Client: The site on this target, an HD domain-containing protein, is a mostly helical patch of leucines and aromatic rings mixed with lysines, an arginine and an aspartate. How does a small binder cover that greasy surface while accommodating the charges?

The target sequence is: MNKHAEVRERIMAAKLTEYLGVIMPWLDDIGYFTAPSSHRYHGAYYGGNCEHSLAVCDKLVWLTKRLDLKWTLPRSPYIVGLFHDLCKCDAYVKTEEGFDYNPDMLITGHGEKSVMLLSNVLTLTEEEILCIRYHMGAYEQSDWHEFDLAIKKYPNVLFTHTADMLASKLEV

My starting design, a 63-residue minibinder, is: MPKGFKIIEEKIFEDVESAEEFLIKILKEIKKNKKYDLAEMVQWVEVLEDGKIYVKFLERIKK

This is the structural model for those sequences.
């Protein structure tokens, strides 16, 4: 089964089936299914970012069940997992040695860029915005205060980072 | 190791499932414990050279 079908299934599980006709072509346009997730290491191949995003989505759904997490909307673990790393869709270009950073990027950033991109197709809740913005975690952030405030209001900000960490570090 | 943190829990596991179950156990305990603030805790997972999995939980040292 190709990655399009896997992403479509999770959008349907999120109860966003009526949005498939907008979301799926948009994902193709931004390079979602072909982008690598890094230039050298895990996911340094065509489609690595999509594979990682699917793994994060599944891990976040698993954590939601295992920890009995409560979300503002039941769709949120799916959209946060699938789309937390949209910033990487145009981050890299292929070279003879692998991938390098794309010198033609018009918008830079990480979680904030991903929120901006996703806002083109979905109206996001504050919880979803903050989960995507801070998915890389506290010890990788220069501003611990804002991360702490986000977690205090929305604990799922922390558990989104947990899902990203587990998918990144323990993926076989 | 990030500066300004202390290790609260750490353990090494032979496989991913055991490491993940330990992580779930500790996260459940932290959620229930009113003394701990989730924002003060940091999780760390690392695959070691021999393939074993190192899991630790850190707490931020407050001034």

Consultant: It faces the site with a helix, a loop and its strands. All structures here are computed, not measured, as is every verdict on whether a change strengthens, weakens or maintains binding. Each candidate is compared with the parent, the best design up to that point.

Client: What about P2K, near the binder's N-terminus, where the proline rests against the target's Y139?

Consultant: The calculation shows no real change, so the parent stays. The lysine finds no lasting partner, suggesting that the proline's contact contributes little.

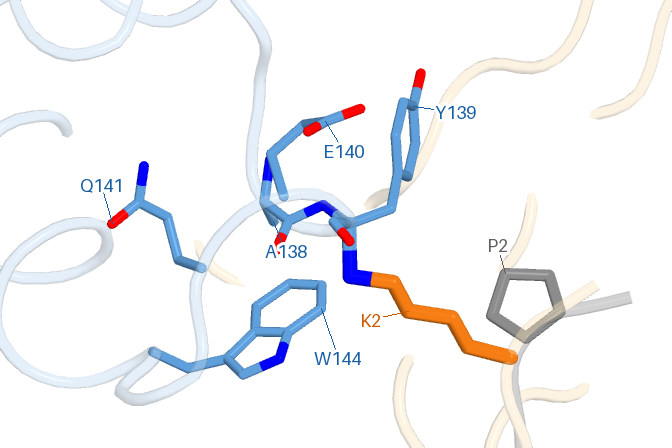
P2K near target Y139 and W144, with the old side chain gray, the new one orange and target residues blue. In every panel, a dashed line is a polar contact in that particular model; the discussion ignores those that don't recur across predictions.

Client: W44S, in the second strand? That tryptophan also leans on the target's Y139.

Consultant: It is favored by the calculation and becomes the parent. Serine only grazes the target's M165, so the contacts don't explain the gain. Perhaps the bulky ring is awkward to accommodate.

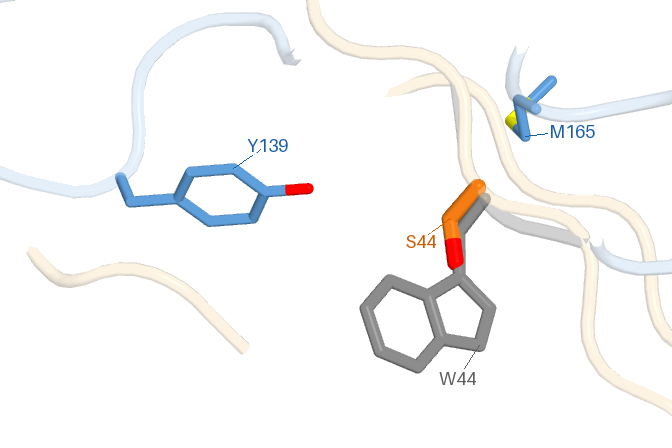
W44S with target Y139 and M165.

Client: In the helix, E20 forms a salt bridge with target K59 and lies against W62. What does E20D do?

Consultant: It brings a large predicted loss. Aspartate keeps both partners, but the binder's V16, L38 and A39 lose contacts with target L170, F159 and D148, while others form elsewhere. The shorter side chain may pull its charge too close to nonpolar surface and shift the binder.

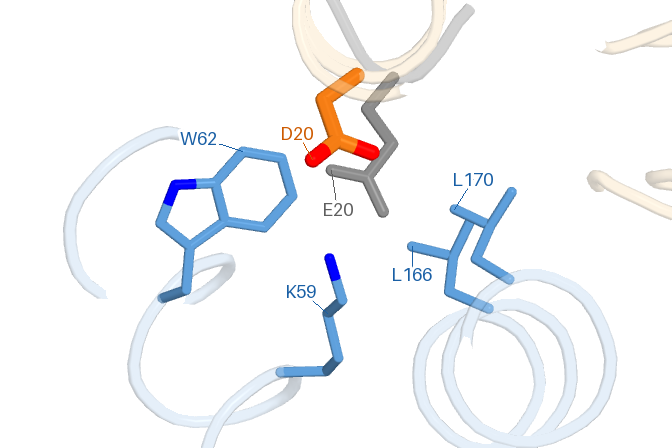
E20D among target K59, W62, L166 and L170.

Client: Suppose K31M and V42L go in together. The helix lysine touches target L69, and the strand valine touches target W144.

Consultant: The modelled interaction gets stronger, and both are carried forward. M31 settles against the target's L67 and F159, while L42 reaches Y139 as well as W144. An uncharged, flexible methionine plausibly suits that oily patch, though the credit can't be divided between the mutations.

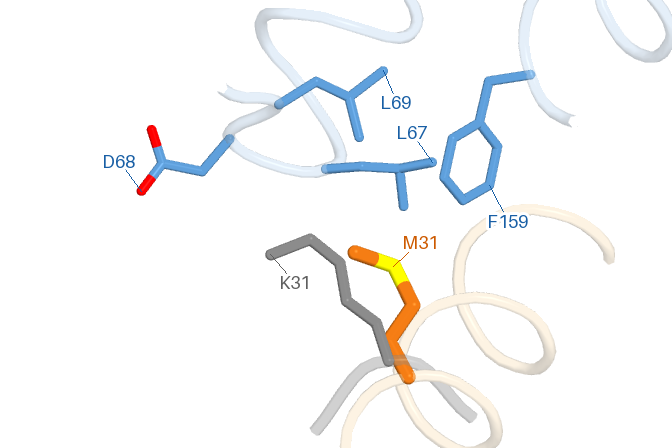
K31M beside target L67, L69 and F159.

Client: And I24F with D37S? I24 sits against target W62, R66 and L67, and D37, in the loop, just brushes target K152.

Consultant: That candidate scores far below the parent. F24 adds the target's L63 and L166, and S37 hydrogen-bonds to its D148, but binder residues 27 and 31 come off L67. The ring may wedge the helix away, although the serine could share the blame.

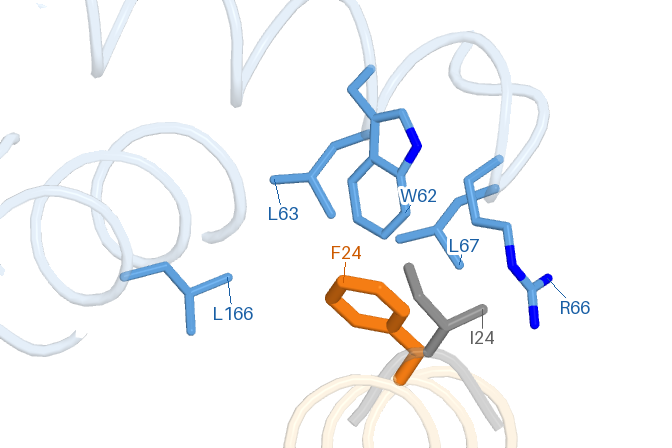
I24F among target W62, L63, R66, L67 and L166.

Client: How about V16I plus L42A? The helix valine contacts target L170, and the leucine covers target Y139 and W144.

Consultant: Predicted binding holds level, and neither is kept. I16 still meets L170, while A42 has no steady contact. Unless the two effects cancel, the leucine's contacts seem dispensable.

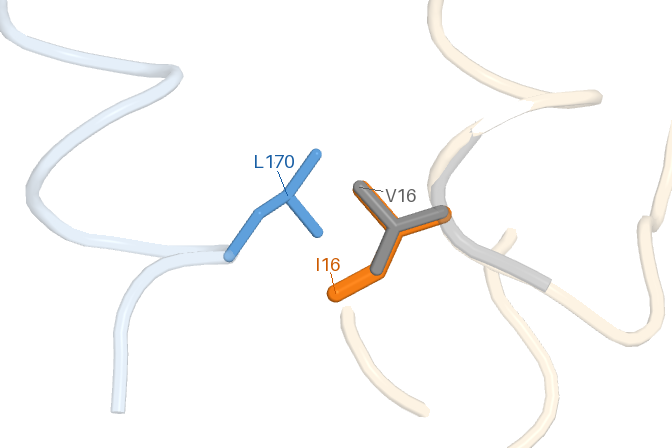
V16I next to target L170.

Client: L23, in the helix, lies at the edge of contact with target T162, M165 and L166. What happens with L23V?

Consultant: It scores about even, leaving the parent in place. Valine still skims T162 and L166, so a smaller nonpolar side chain appears adequate.

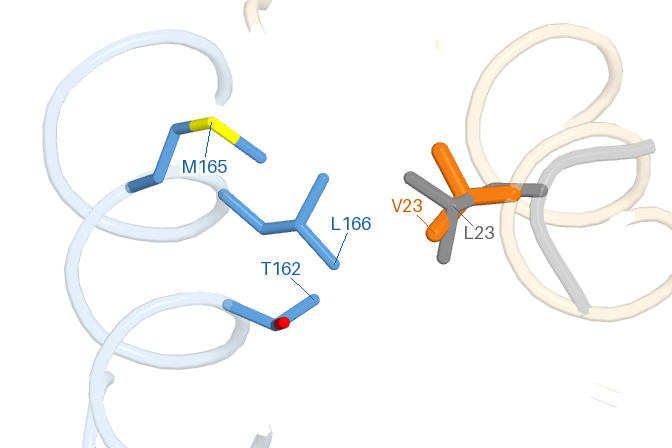
L23V facing target T162, M165 and L166.

Client: Take I24F with L27H. I24 has target W62, R66 and L67 around it, and L27 nestles against L67 and F159.

Consultant: The pair is strongly disfavored by the calculation. No reliable bound arrangement emerges, so there are no new contacts to read. Phenylalanine may crowd the helix, and polar histidine may suit the greasy patch poorly, but neither is isolated.

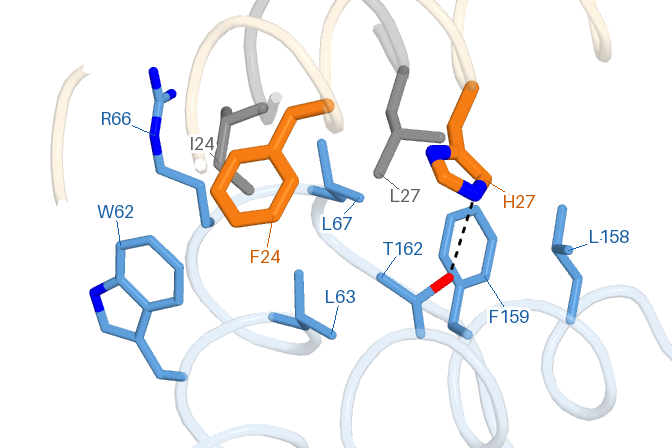
I24F and L27H with target W62, R66, L67 and F159.

Client: L42M alone, replacing the leucine on target Y139 and W144?

Consultant: The prediction hardly moves, and leucine stays. Methionine makes no persistent contact, again suggesting a tolerant position. That hints, without proving it, that M31 matters more in the earlier pair.

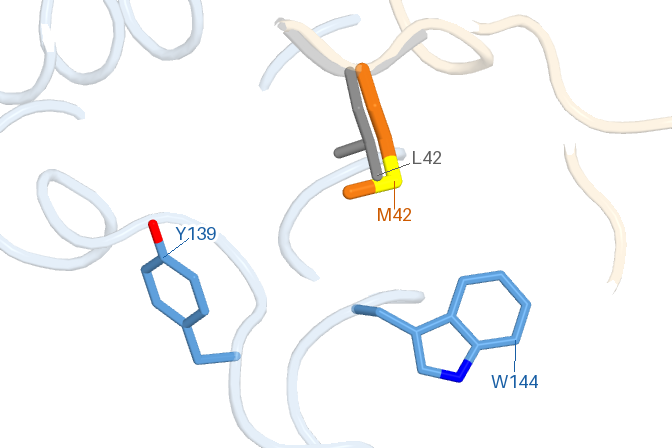
L42M near target Y139 and W144.

Client: What of L23R, at the leucine loosely facing target T162, M165 and L166?

Consultant: It is expected to hurt badly, and the binder no longer has a dependable predicted placement. Since valine is tolerated, the likely problem is forcing a long, charged side chain into a largely nonpolar space. Light contact need not mean spare room.

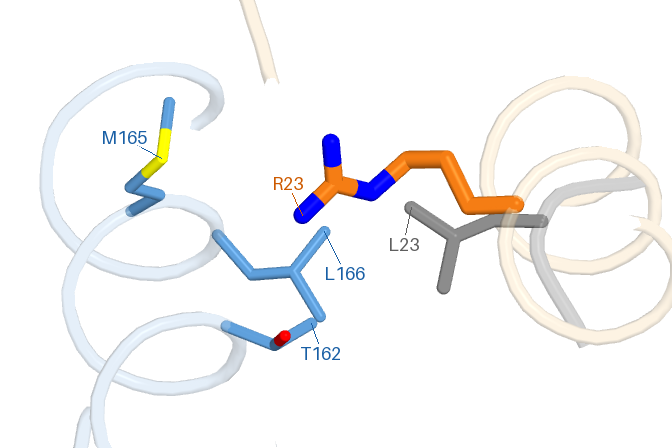
L23R with target T162, M165 and L166.

Client: Consider I24V and Q43P. I24 touches target W62, R66 and L67. Q43, in the second strand, hydrogen-bonds to target T162 and lies against it and M165.

Consultant: Together they give a predicted gain, making this the new parent. V24 keeps W62 and R66, P43 moves onto target L158, and the binder's L23 now meets target L166. Smaller side chains may let the surfaces sit closer, outweighing the lost hydrogen bond, but either mutation could be responsible.

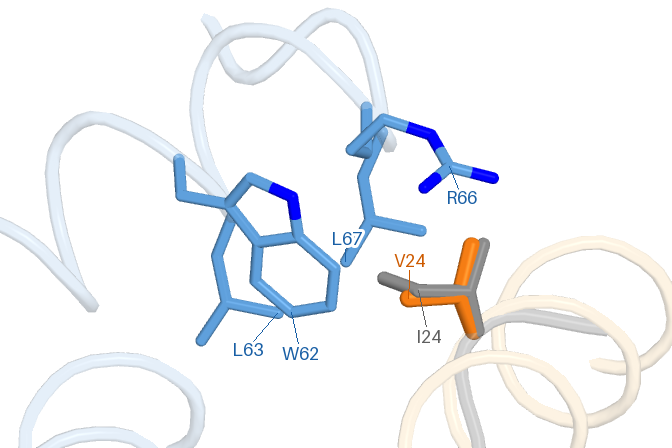
I24V beside target W62, R66 and L67.

Client: In the first strand, F5 rests on the target's W144. How does F5W fare?

Consultant: It comes out level in the calculation and isn't adopted. The larger ring holds the same partner while the binder's L42 loses it, so the change may merely trade contacts.

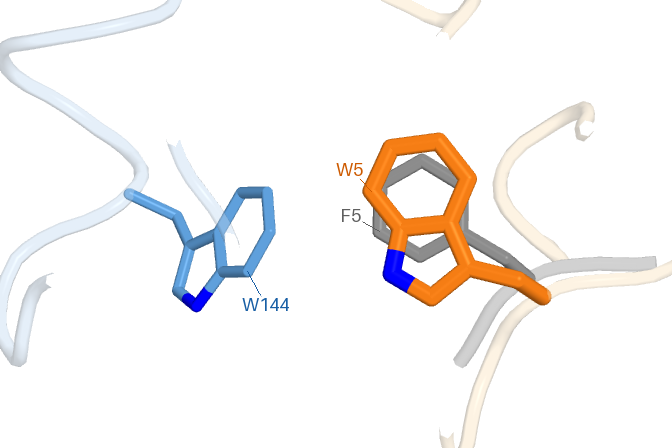
F5W against target W144.

Client: E20L with E40Y? E20 bridges to target K59 and touches W62 and L170, while E40, in the loop, is only marginally near target K152.

Consultant: Modelled binding is essentially unchanged, so the parent stands. L20 gives up the salt bridge and lies against target W62, L166 and L170, and Y40 only skirts D148 and K152. Nonpolar contact may compensate for the missing charge pair.

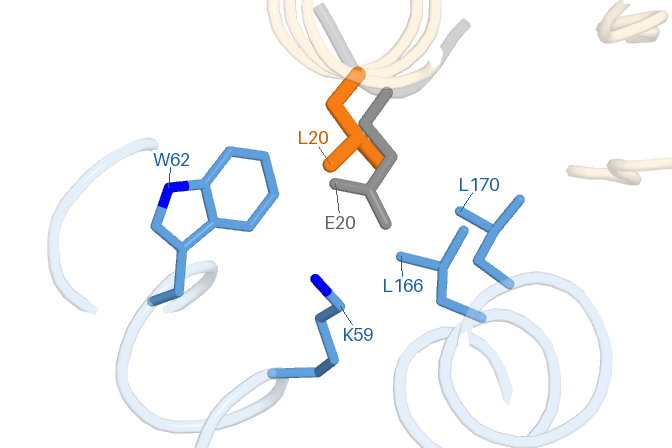
E20L among target K59, W62, L166 and L170.

Client: What about A39E and M41D? The loop alanine tucks against target D148, I151 and K152, and the strand methionine grazes target L158.

Consultant: The modelled interaction gets weaker. Both new residues keep the same neighbors, but the binder's D37 loses its salt bridge to K152. Acid beside the target's D148 may be repelled, and either new charge could pay for being shielded from water.

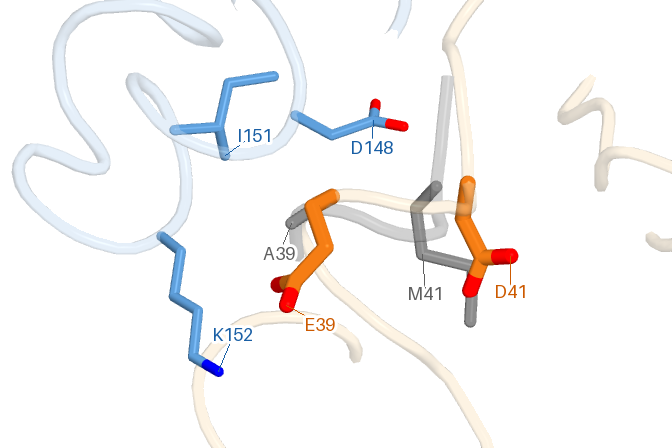
A39E and M41D with target D148, I151 and K152.

Client: Then E21F and V45T. The helix glutamate pairs with target R66, and the strand valine contacts target M165 and L170.

Consultant: That scores well below the parent, a large drop. F21 lies along R66 with no salt bridge, and T45 brings a hydroxyl to the valine's nonpolar partners. Losing the charge pair and burying a polar group are both plausible costs.

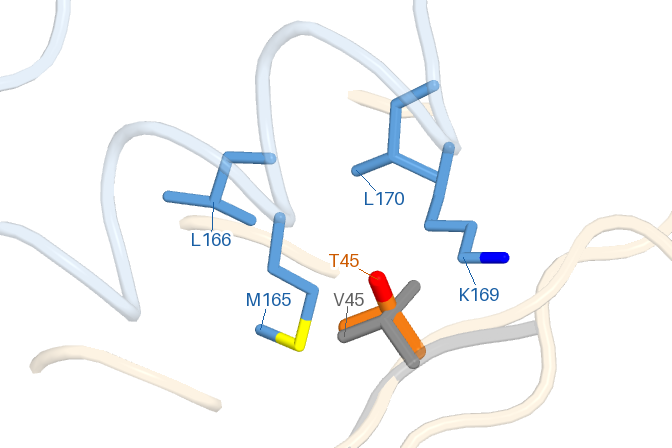
V45T near target M165, L166 and L170.

Client: V16M plus A39L? V16 touches target L170, and A39 adjoins target D148, I151 and K152.

Consultant: The predicted loss is large. M16 shifts to target K169, and L39 gains F147 but leaves K152. The binder's V45 and I53 also lose L170, and its D37 salt bridge breaks. Either larger side chain may be prying the surfaces apart.

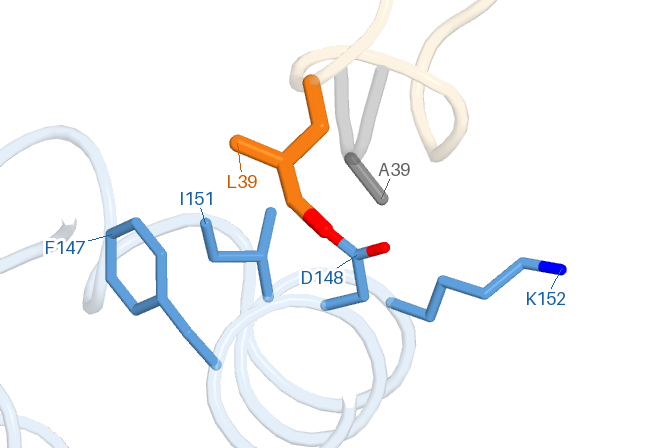
A39L among target F147, D148, I151 and K152.

Client: And E21Q with V47E? E21 has its salt bridge to target R66, and V47, in the second strand, lightly brushes target K169 and L170.

Consultant: The calculation disfavors them. Q21 has no stable partner, and E47 stays at the fringe of K169 without forming a salt bridge. Both candidates that remove E21 fall, which suggests its charge matters, though each carries a second mutation.

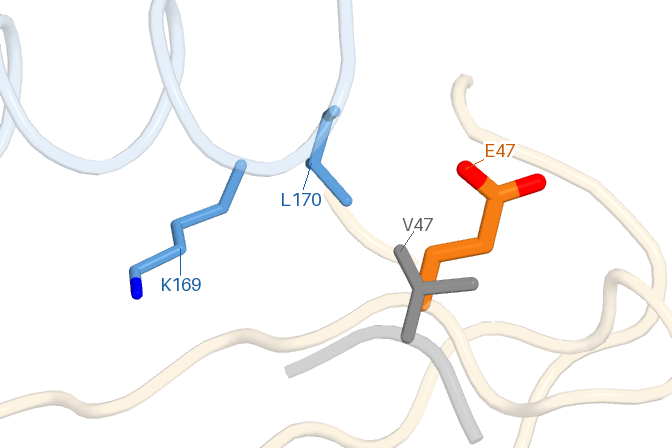
V47E near target K169 and L170.

Client: What does E20P do, replacing the glutamate that pairs with target K59 and touches W62 and L170?

Consultant: It is expected to hurt. Proline meets target W62, L166 and L170, just as leucine does, so the missing salt bridge seems an insufficient explanation. More likely it disturbs the binder's helix, since it cannot donate a backbone hydrogen bond.

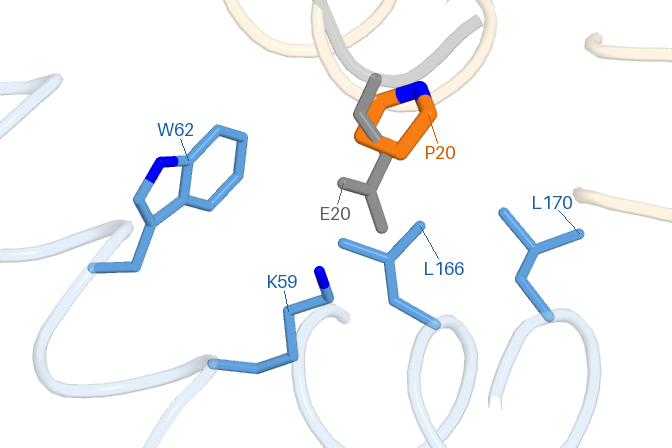
E20P with target K59, W62, L166 and L170.

Client: How about P2T and P43M? In this parent, P2 touches target W144 and P43 touches target L158.

Consultant: The candidate scores below the parent. T2 has no consistent contact, while M43 keeps L158 and adds target T162. Because P2K is neutral in an earlier parent, I suspect position 43, where proline's compact rigidity may help, but the contacts don't settle it.

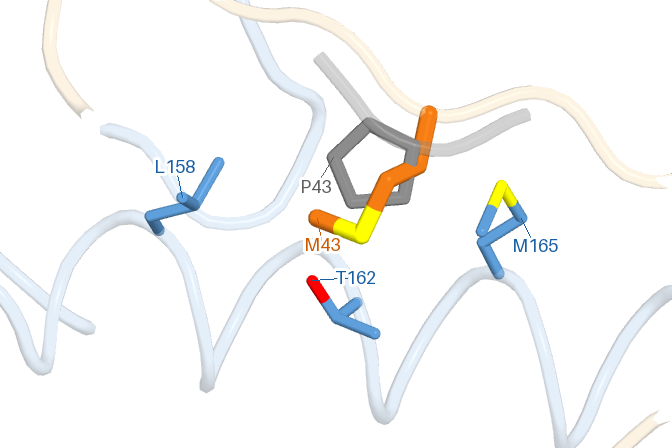
P43M beside target L158, T162 and M165.

Client: So which design comes out best?

Consultant: The one carrying I24V, K31M, V42L, Q43P and W44S. It scores far above the start, and its interface is predicted with confidence.

Its sequence is: MPKGFKIIEEKIFEDVESAEEFLVKILKEIMKNKKYDLAEMLPSVEVLEDGKIYVKFLERIKK

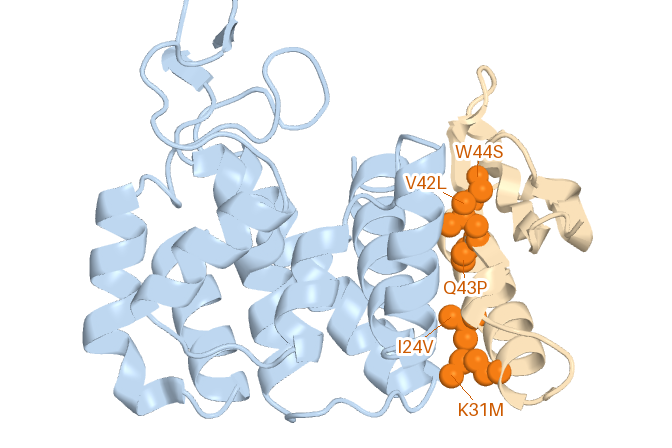
The final complex, with the target pale blue, the binder pale orange and the side chains that differ from the start as orange spheres.

Client: What does this target want from a binder?

Consultant: The predictions favor a close, modestly sized nonpolar face. On the binder's helix, that means leucine or valine at 23 by target L166, valine at 24 against W62 and R66, and L27 and M31 over L67 and F159. The binder's L38 and P43 cover target L158, its small A39 fits beside I151, and its V16, V45 and I53 gather around L170.

Around that core, the favored design pairs binder E21 with target R66, D37 with K152 and R60 with D148. Binder position 20 appears to accept glutamate or leucine, but not aspartate or proline. Positions 2, 5 and 42, near target W144, look more forgiving, and serine is favored over tryptophan at 44.

The calculations argue against arginine at binder position 23. With less certainty, because those mutations come in pairs, they also argue against bulk at 24 or 39, polar groups at 27 or 45, and removing the charge at 21. Extra contacts alone do not bring a predicted gain here, so a side chain needs to fit without displacing its neighbors.